Reading a nanobody interface with YtxJ, substitution by substitution

The starting design is a 123-residue nanobody (VHH) that sits against a helix and the neighbouring loops and strands of its target, the bacillithiol system redox-active protein YtxJ from Acidobacteriota. All structures here are computed models, and all outcomes are predictions drawn from them rather than measurements.

Target sequence: MRITDVESFEELASRSQDAPVVVFKHSTTCPISAAAYEEMSRFDGEVALVEVQRALSLSKAIERKTGVPHESPQVLVLRKGKVVWDASHWKVKADAVQQAVKNADDSGPGQ

Starting binder sequence: DVQLVESGGGLVQPGGSLRLSCAASGRTFEISGMGWFRQAPGKEREFIGAIAFSIDHTYYALSEYGRFTISRDNSKNTLYLQMNSLRPEDTAVYYCAATAGVFKRKAKHYKYWGQGTLVTVSS

Predicted starting complex, target first:
């Protein structure tokens, strides 16, 4: 699902109360984003997509609400309204995201 | 409210070529990527490749390296699959699929599908 506004992100954060939510931010003009996109295509789960060039205000709001500095490409794992894991650039790997989702499902957010 | 229609399937000799088309209609502005799958008799749907529209980049399954090319025509909302050097094991129903998010390599994650077009590779 592609999201473009703060309300859509807040809905995802709300849904993260029930199960981990994965948000992927990428740039349309960066080769690192193409490699990260391929990694996210291998992840076995739903991914909310933010196209940074088309959603600049959303990217700023995510940084403000989560406290995680904006990067592109960047993946965030949300659980119970908080970012419990993130990775950027070459660290965006399908196996790492899968493990982060499993960890978030088992132990909940770092309370 | 996204409709996908494949065409171009048929009977072709081994070593031959075939071009498949997939026309998208309806709420096409919601689509962020399109791809091709195939299903051989008795097997699950297998990912062939996809285009991510935002970065205009094409991704292929490793098993299809070098024989298949995916392209699109934005003015007609049409996805193409050019298949060369066809072999009997390429015989399958070929499906077009679309996503509103990151495309996935597994068929179970897709909501939008065409009806399929049969490709038979035989002497």
């Amino acid at each position: 699902m592609r999201i473009t506004d703060v309300e859509s992100f807040e809905e995802l954060a709300s849904r993260s109360q029930d199960a981990p939510v994965v948000v992927f931010k990428h740039s349309t003009t960066c080769p690192i984003s193409a490699a990260a996109y391929e990694e996210m295509s291998r992840f076995d789960g739903e991914v909310a997509l933010v196209e940074v060039q088309r959603a600049l205000s959303l990217s700023k709001a995510i940084e403000r609400k989560t406290g995680v500095p904006h990067e592109s490409p960047q993946v965030l794992v949300l659980r119970k309204g908080k970012v419990v894991w993130d990775a950027s650039h070459w660290k965006v790997k399908a196996d790492a995201v899968q493990q982060a989702v499993k960890n978030a499902d088992d132990s909940g957010p770092g309370q | 409210d996204v409709q996908l229609v494949e065409s171009g399937g048929g009977l072709v000799q081994p070593g031959g070529s075939l071009r498949l088309s997939c026309a998208a209609s309806g709420r096409t502005f919601e689509i962020s990527g399109m791809g091709w799958f195939r299903q051989a008799p008795g097997k699950e749907r297998e990912f062939i490749g996809a285009i991510a529209f935002s970065i205009d980049h094409t991704y292929y399954a490793l098993s299809e390296y070098g024989r298949f090319t995916i392209s699109r025509d934005n003015s007609k909302n049409t996805l193409y699959l050019q298949m060369n050097s066809l072999r009997p094991e390429d015989t399958a129903v070929y499906y077009c699929a679309a996503t509103a998010g990151v495309f996935k390599r597994k068929a179970k994650h897709y909501k939008y599908w065409g009806q399929g077009t049969l490709v038979t590779v035989s002497s």

Numbering is sequential along each chain and follows no antibody scheme. The binder's CDR1 loop meets target R2, while CDR2 lies against the helix carrying target A34, Y37 and E38. CDR3 follows that helix past target S41 to the loop around target D44. Each round changes the template, meaning the best design so far, and is compared with it.

Q: Binder I31 in CDR1 only grazes target R2. Before I order I31R, is it predicted to hurt binding?

A: Yes, predicted binding suffers, and I31 stays. The variant cannot be placed reliably on the target. One possible reason is that the new arginine repels target R2.

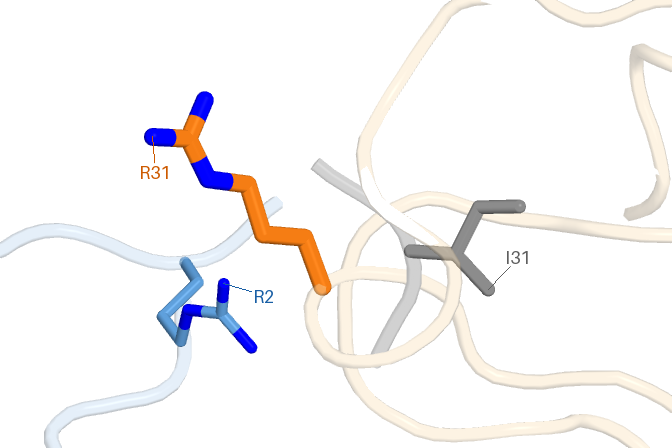
I31R beside target R2, with the old side chain gray, the new one orange and the target blue. Each close-up shows one of several predicted models, with close polar atoms joined by dashes; the text follows the consensus of the predictions, so the two can differ.

Q: Binder K104 in CDR3 hydrogen-bonds to the backbone of target M40, F43 and G45 and rests on target S41. If we make K104E, do we lose predicted affinity?

A: Yes, predicted affinity falls sharply, and K104 stays. No dependable pose emerges. Lysine probably suits the backbone carbonyls exposed where the target helix ends, whereas glutamate cannot donate hydrogen bonds to them.

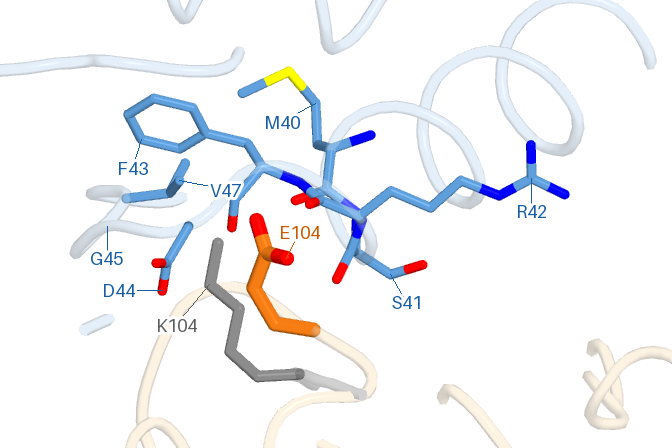
K104E laid onto the template's pose, near target M40, S41, F43 and G45.

Q: Binder I55 in CDR2 lies against target T28, A34 and Y37. Is modelled binding better after I55L, or not?

A: Far better in the model, and L55 enters the template. Leucine touches target H26, T28, S33 and Y37. Binder E30, S54 and H57 gain hydrogen bonds to target R2, E51 and E38 respectively, although some other contacts disappear. The two side chains are equal in size, so shape is the likely cause: leucine branches farther from the backbone and may let the loop settle.

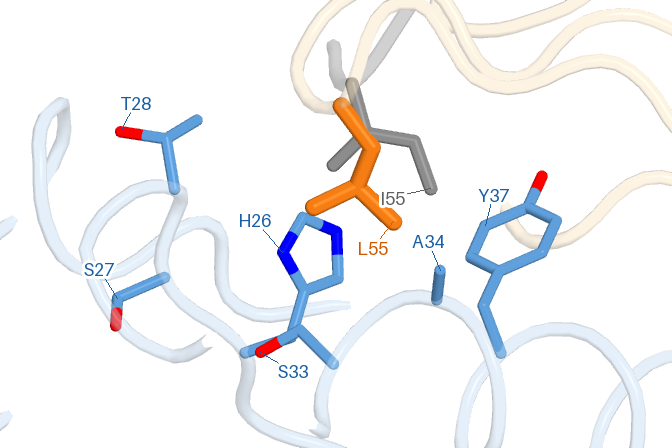
I55L among target H26, T28, S33, A34 and Y37.

Q: Binder F103 in CDR3 hydrogen-bonds through its backbone to target Y37. F103G: good idea or bad idea for predicted binding?

A: Good idea; predicted affinity rises, and G103 is carried forward. The backbone bond survives, and binder V102 trades contact with target S41 for target V47 and L49. Removing the ring may free the loop to seat that valine on a more hydrophobic patch.

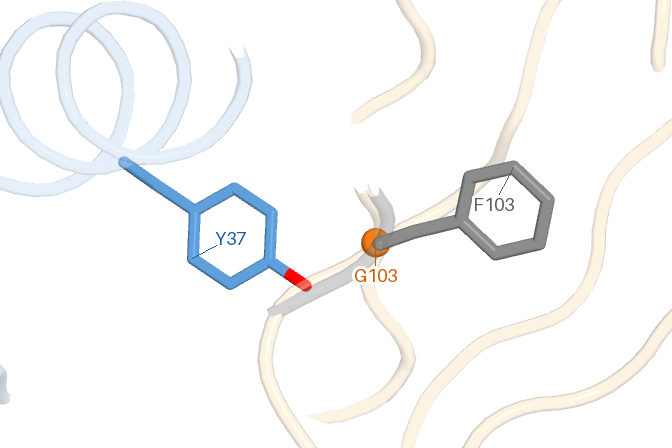
F103G next to target Y37.

Q: Binder H109 in CDR3 hydrogen-bonds to target D44. Is the H109Y variant expected to bind worse?

A: No, it is expected to bind better, and Y109 joins the template. Tyrosine keeps a bond to target D44, adds one to the backbone of target G45, and lies on target G45 and E46. Its larger ring probably covers this loop more fully.

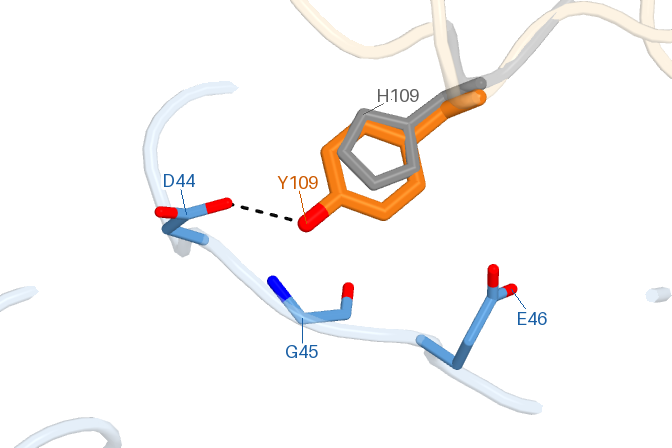
H109Y with target D44, G45 and E46.

Q: Binder A52 in CDR2 touches target Y37. Before A52L goes on the order sheet, does it hurt modelled binding?

A: Yes, modelled binding suffers, so A52 remains. Leucine still touches target Y37, but binder S54 loses target E51 and binder F29 loses its bond to target R2. The added bulk may nudge the binder out of position.

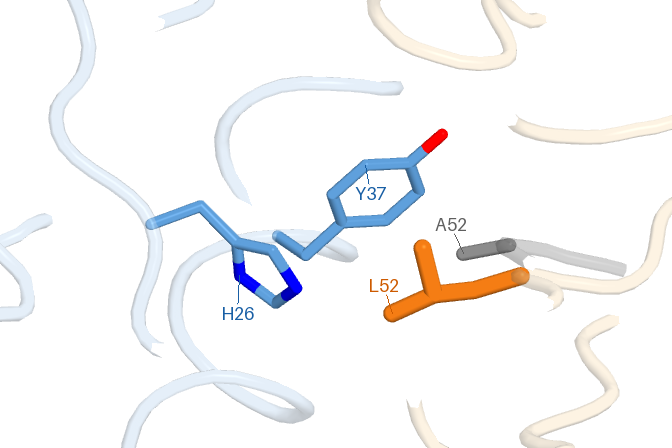
A52L near target H26 and Y37.

Q: Binder R105 in CDR3 forms a salt bridge with target E38, hydrogen-bonds to target S41 and leans on the similarly charged target R42. Does R105S cost predicted affinity?

A: Yes, predicted affinity falls, and R105 stays. Serine still bonds to target S41, but the salt bridge is gone. That attraction and arginine's longer reach apparently outweigh any repulsion from target R42.

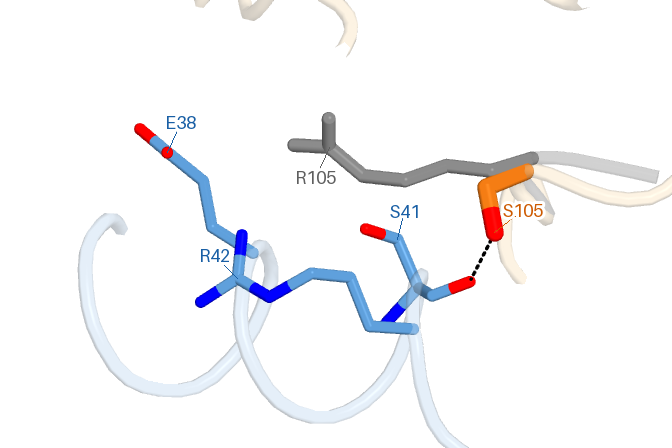
R105S with target E38, S41 and R42.

Q: Binder L55 now nestles against target H26, S33 and Y37. Is predicted binding better after L55Q, or not?

A: It is predicted to be worse, so L55 stays. Glutamine shifts toward target T28 and T29 and bonds to the backbone of target S27 and C30, while binder S54 loses target E51. The new polar contacts seem a poor exchange for leucine's hydrophobic fit.

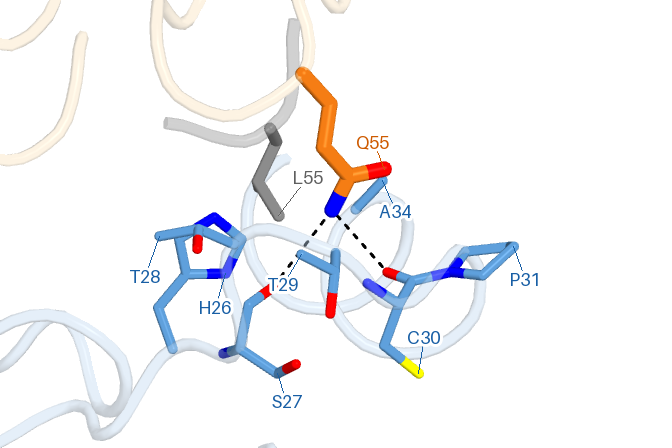
L55Q near target S27, T28, T29 and C30.

Q: Binder Y109 hydrogen-bonds to target D44 and G45 and covers target G45 and E46. Y109F: good idea or bad idea in the model?

A: Neither, really. Modelled binding holds about steady, and the template keeps Y109. Phenylalanine loses the hydrogen bonds but rests on target D44, G45 and E46, suggesting that tyrosine's advantage over histidine comes mostly from its ring.

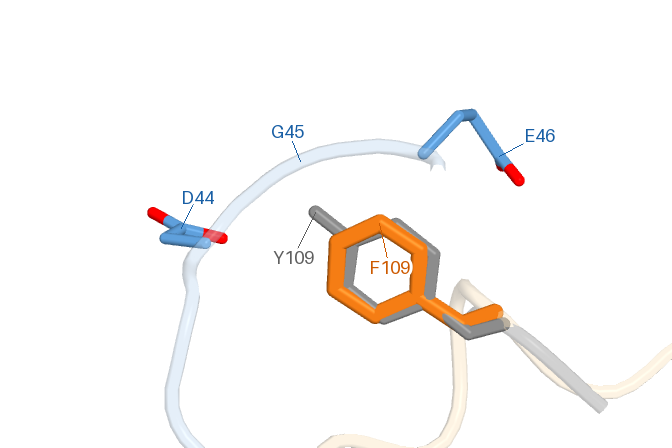
Y109F beside target D44, G45 and E46.

Q: Binder A100 in CDR3 shares a backbone-to-backbone hydrogen bond with target R2. Is the A100M variant predicted to bind worse?

A: No, the prediction is about equal, and A100 stays. Methionine keeps the bond and adds contact with target M1. The backbone probably does the useful work here.

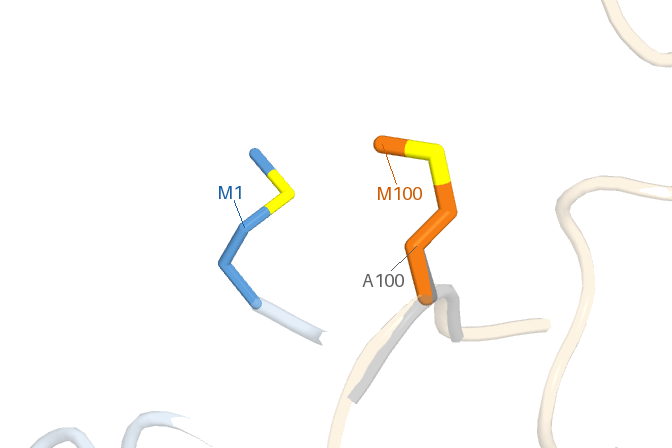
A100M next to target M1.

Q: Binder K106 in CDR3 lies against target D44 and forms a salt bridge with it. Before I order K106N, does it hurt predicted binding?

A: No, it is predicted to be essentially neutral, and K106 remains. Asparagine makes no lasting target contact, so the bridge seems to add little, perhaps because water competes for both charges.

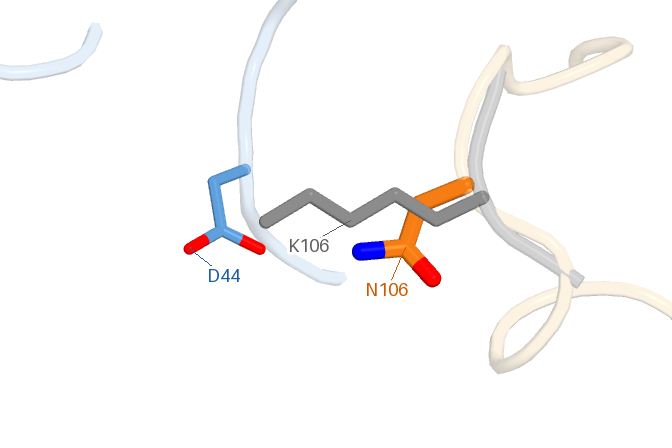
K106N near target D44.

Q: Binder A52 sets its methyl group against target Y37. If we make A52V, do we lose modelled affinity?

A: Yes, modelled affinity falls, and A52 stays. Valine still touches target Y37, and the contacts do not explain the drop. As with leucine, crowding is plausible.

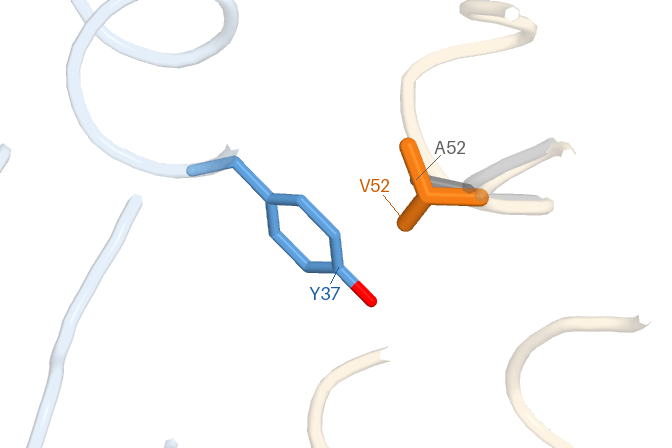
A52V beside target Y37.

Q: A52F puts an aromatic ring where binder A52 meets target Y37. Is computed binding better, or not?

A: Computed binding is far worse, and the template is unchanged. The ring touches target Y37, but binder L55 loses target H26 and S33, and contacts gained elsewhere evidently do not compensate. All three larger residues lose to alanine, which suggests a tight space.

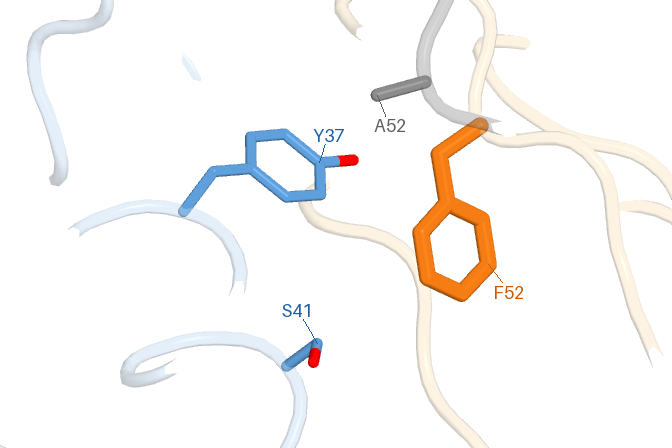
A52F with target Y37 and S41.

Q: Binder S32 in CDR1 rests against target R2. S32Q: good idea or bad idea for predicted binding?

A: Bad idea; predicted binding drops steeply, so S32 stays. Glutamine still touches target R2, but binder F29 and S54 lose their hydrogen bonds to target R2 and E51 respectively. The longer side chain may wedge the surfaces apart.

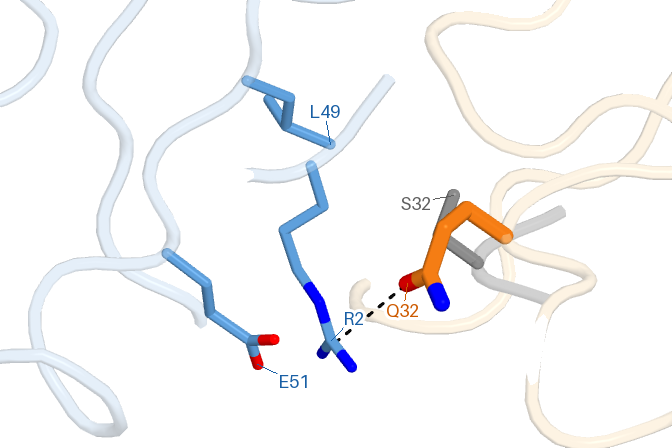
S32Q among target R2, L49 and E51.

Q: Binder K106 pairs its charge with target D44. Is the K106R variant expected to bind worse?

A: No, it is expected to bind about equally, and K106 stays. Arginine preserves the salt bridge. Since uncharged asparagine fares similarly, this position appears tolerant.

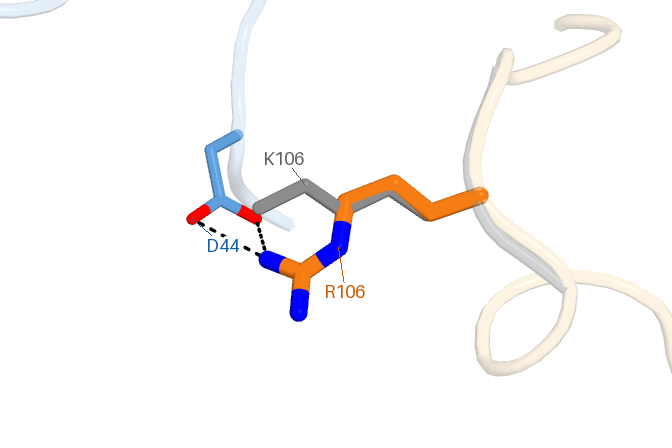
K106R beside target D44.

Q: Binder Y59 in CDR2 lies across target Y37, E38 and S41. Before Y59D goes on the order sheet, is it predicted to hurt binding?

A: Yes, predicted binding suffers badly, and Y59 remains. Aspartate gives up that packing and puts a negative charge near target E38. Lost surface and repulsion probably both contribute.

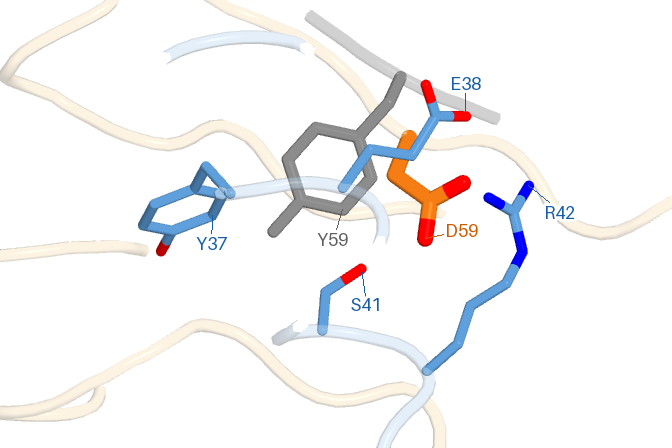
Y59D near target Y37, E38 and S41.

Q: Binder G103 bonds through its backbone to target Y37. If we make G103L, do we lose predicted affinity?

A: Yes, predicted affinity falls a long way, so G103 stays. Leucine keeps the bond and presses on target Y37, but binder H57 loses target A34 and E38. Phenylalanine also trails glycine, so the loop likely needs glycine's small size or flexibility.

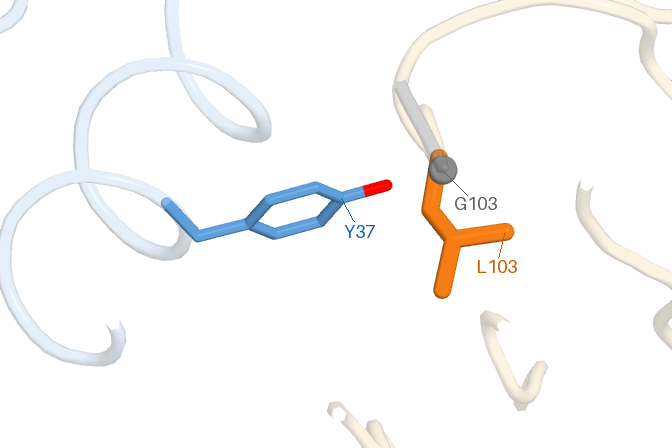
G103L next to target Y37.

Q: Binder G101 in CDR3 lightly brushes target M1, R2, Y37 and L49. Is modelled binding better after G101D, or not?

A: Modelled binding is much worse, and G101 stays. The variant's placement is uncertain, so contacts cannot supply the reason. There may be no room for a charged side chain beside target Y37 and L49.

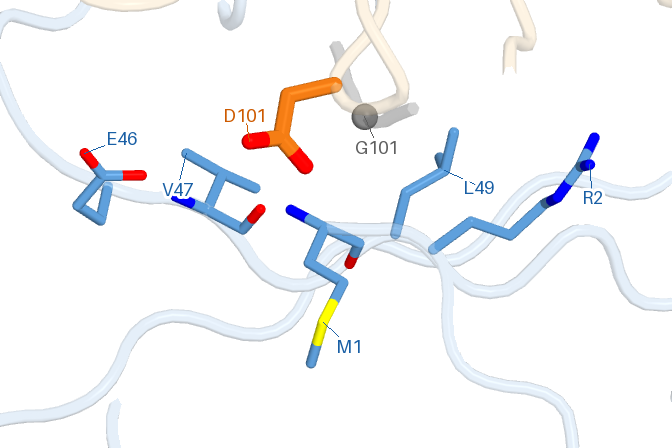
G101D laid onto the template's pose, near target M1, R2, V47 and L49.

The best design overall carries I55L, F103G and H109Y, and is predicted to bind far better than the start, with a confidently modelled interface.

Final binder sequence: DVQLVESGGGLVQPGGSLRLSCAASGRTFEISGMGWFRQAPGKEREFIGAIAFSLDHTYYALSEYGRFTISRDNSKNTLYLQMNSLRPEDTAVYYCAATAGVGKRKAKYYKYWGQGTLVTVSS

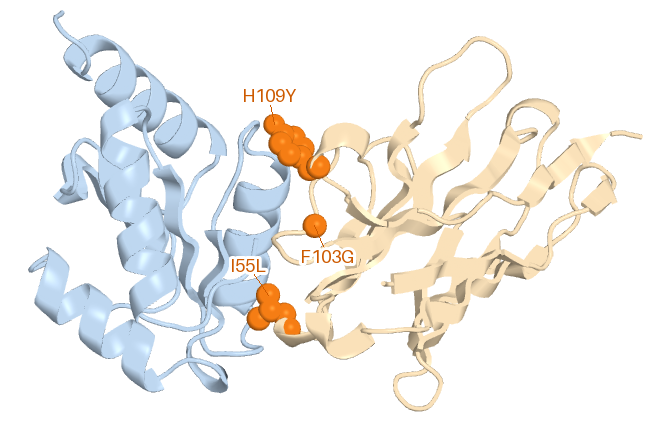
The whole final complex, with the target pale blue, the binder pale orange and the substitutions I55L, F103G and H109Y as orange spheres.

Along the target helix around Y37, the predictions favor well-fitted packing: leucine at binder position 55, ahead of isoleucine or glutamine, and tyrosine at 59. Binder V102 adds hydrophobic contact, though no round tests it. They also favor lysine at binder 104 for the backbone at the helix end, arginine at binder 105 for target E38, and tyrosine or phenylalanine at binder 109 over the target loop from D44 to E46.

Between these anchors, the predictions favor small binder residues: S32, A52, G101 and G103. Binder positions 100 and 106 tolerate the substitutions tried. The models argue against extra bulk at binder 32, 52 and 103, negative charge at binder 59, 101 and 104, and arginine at binder 31.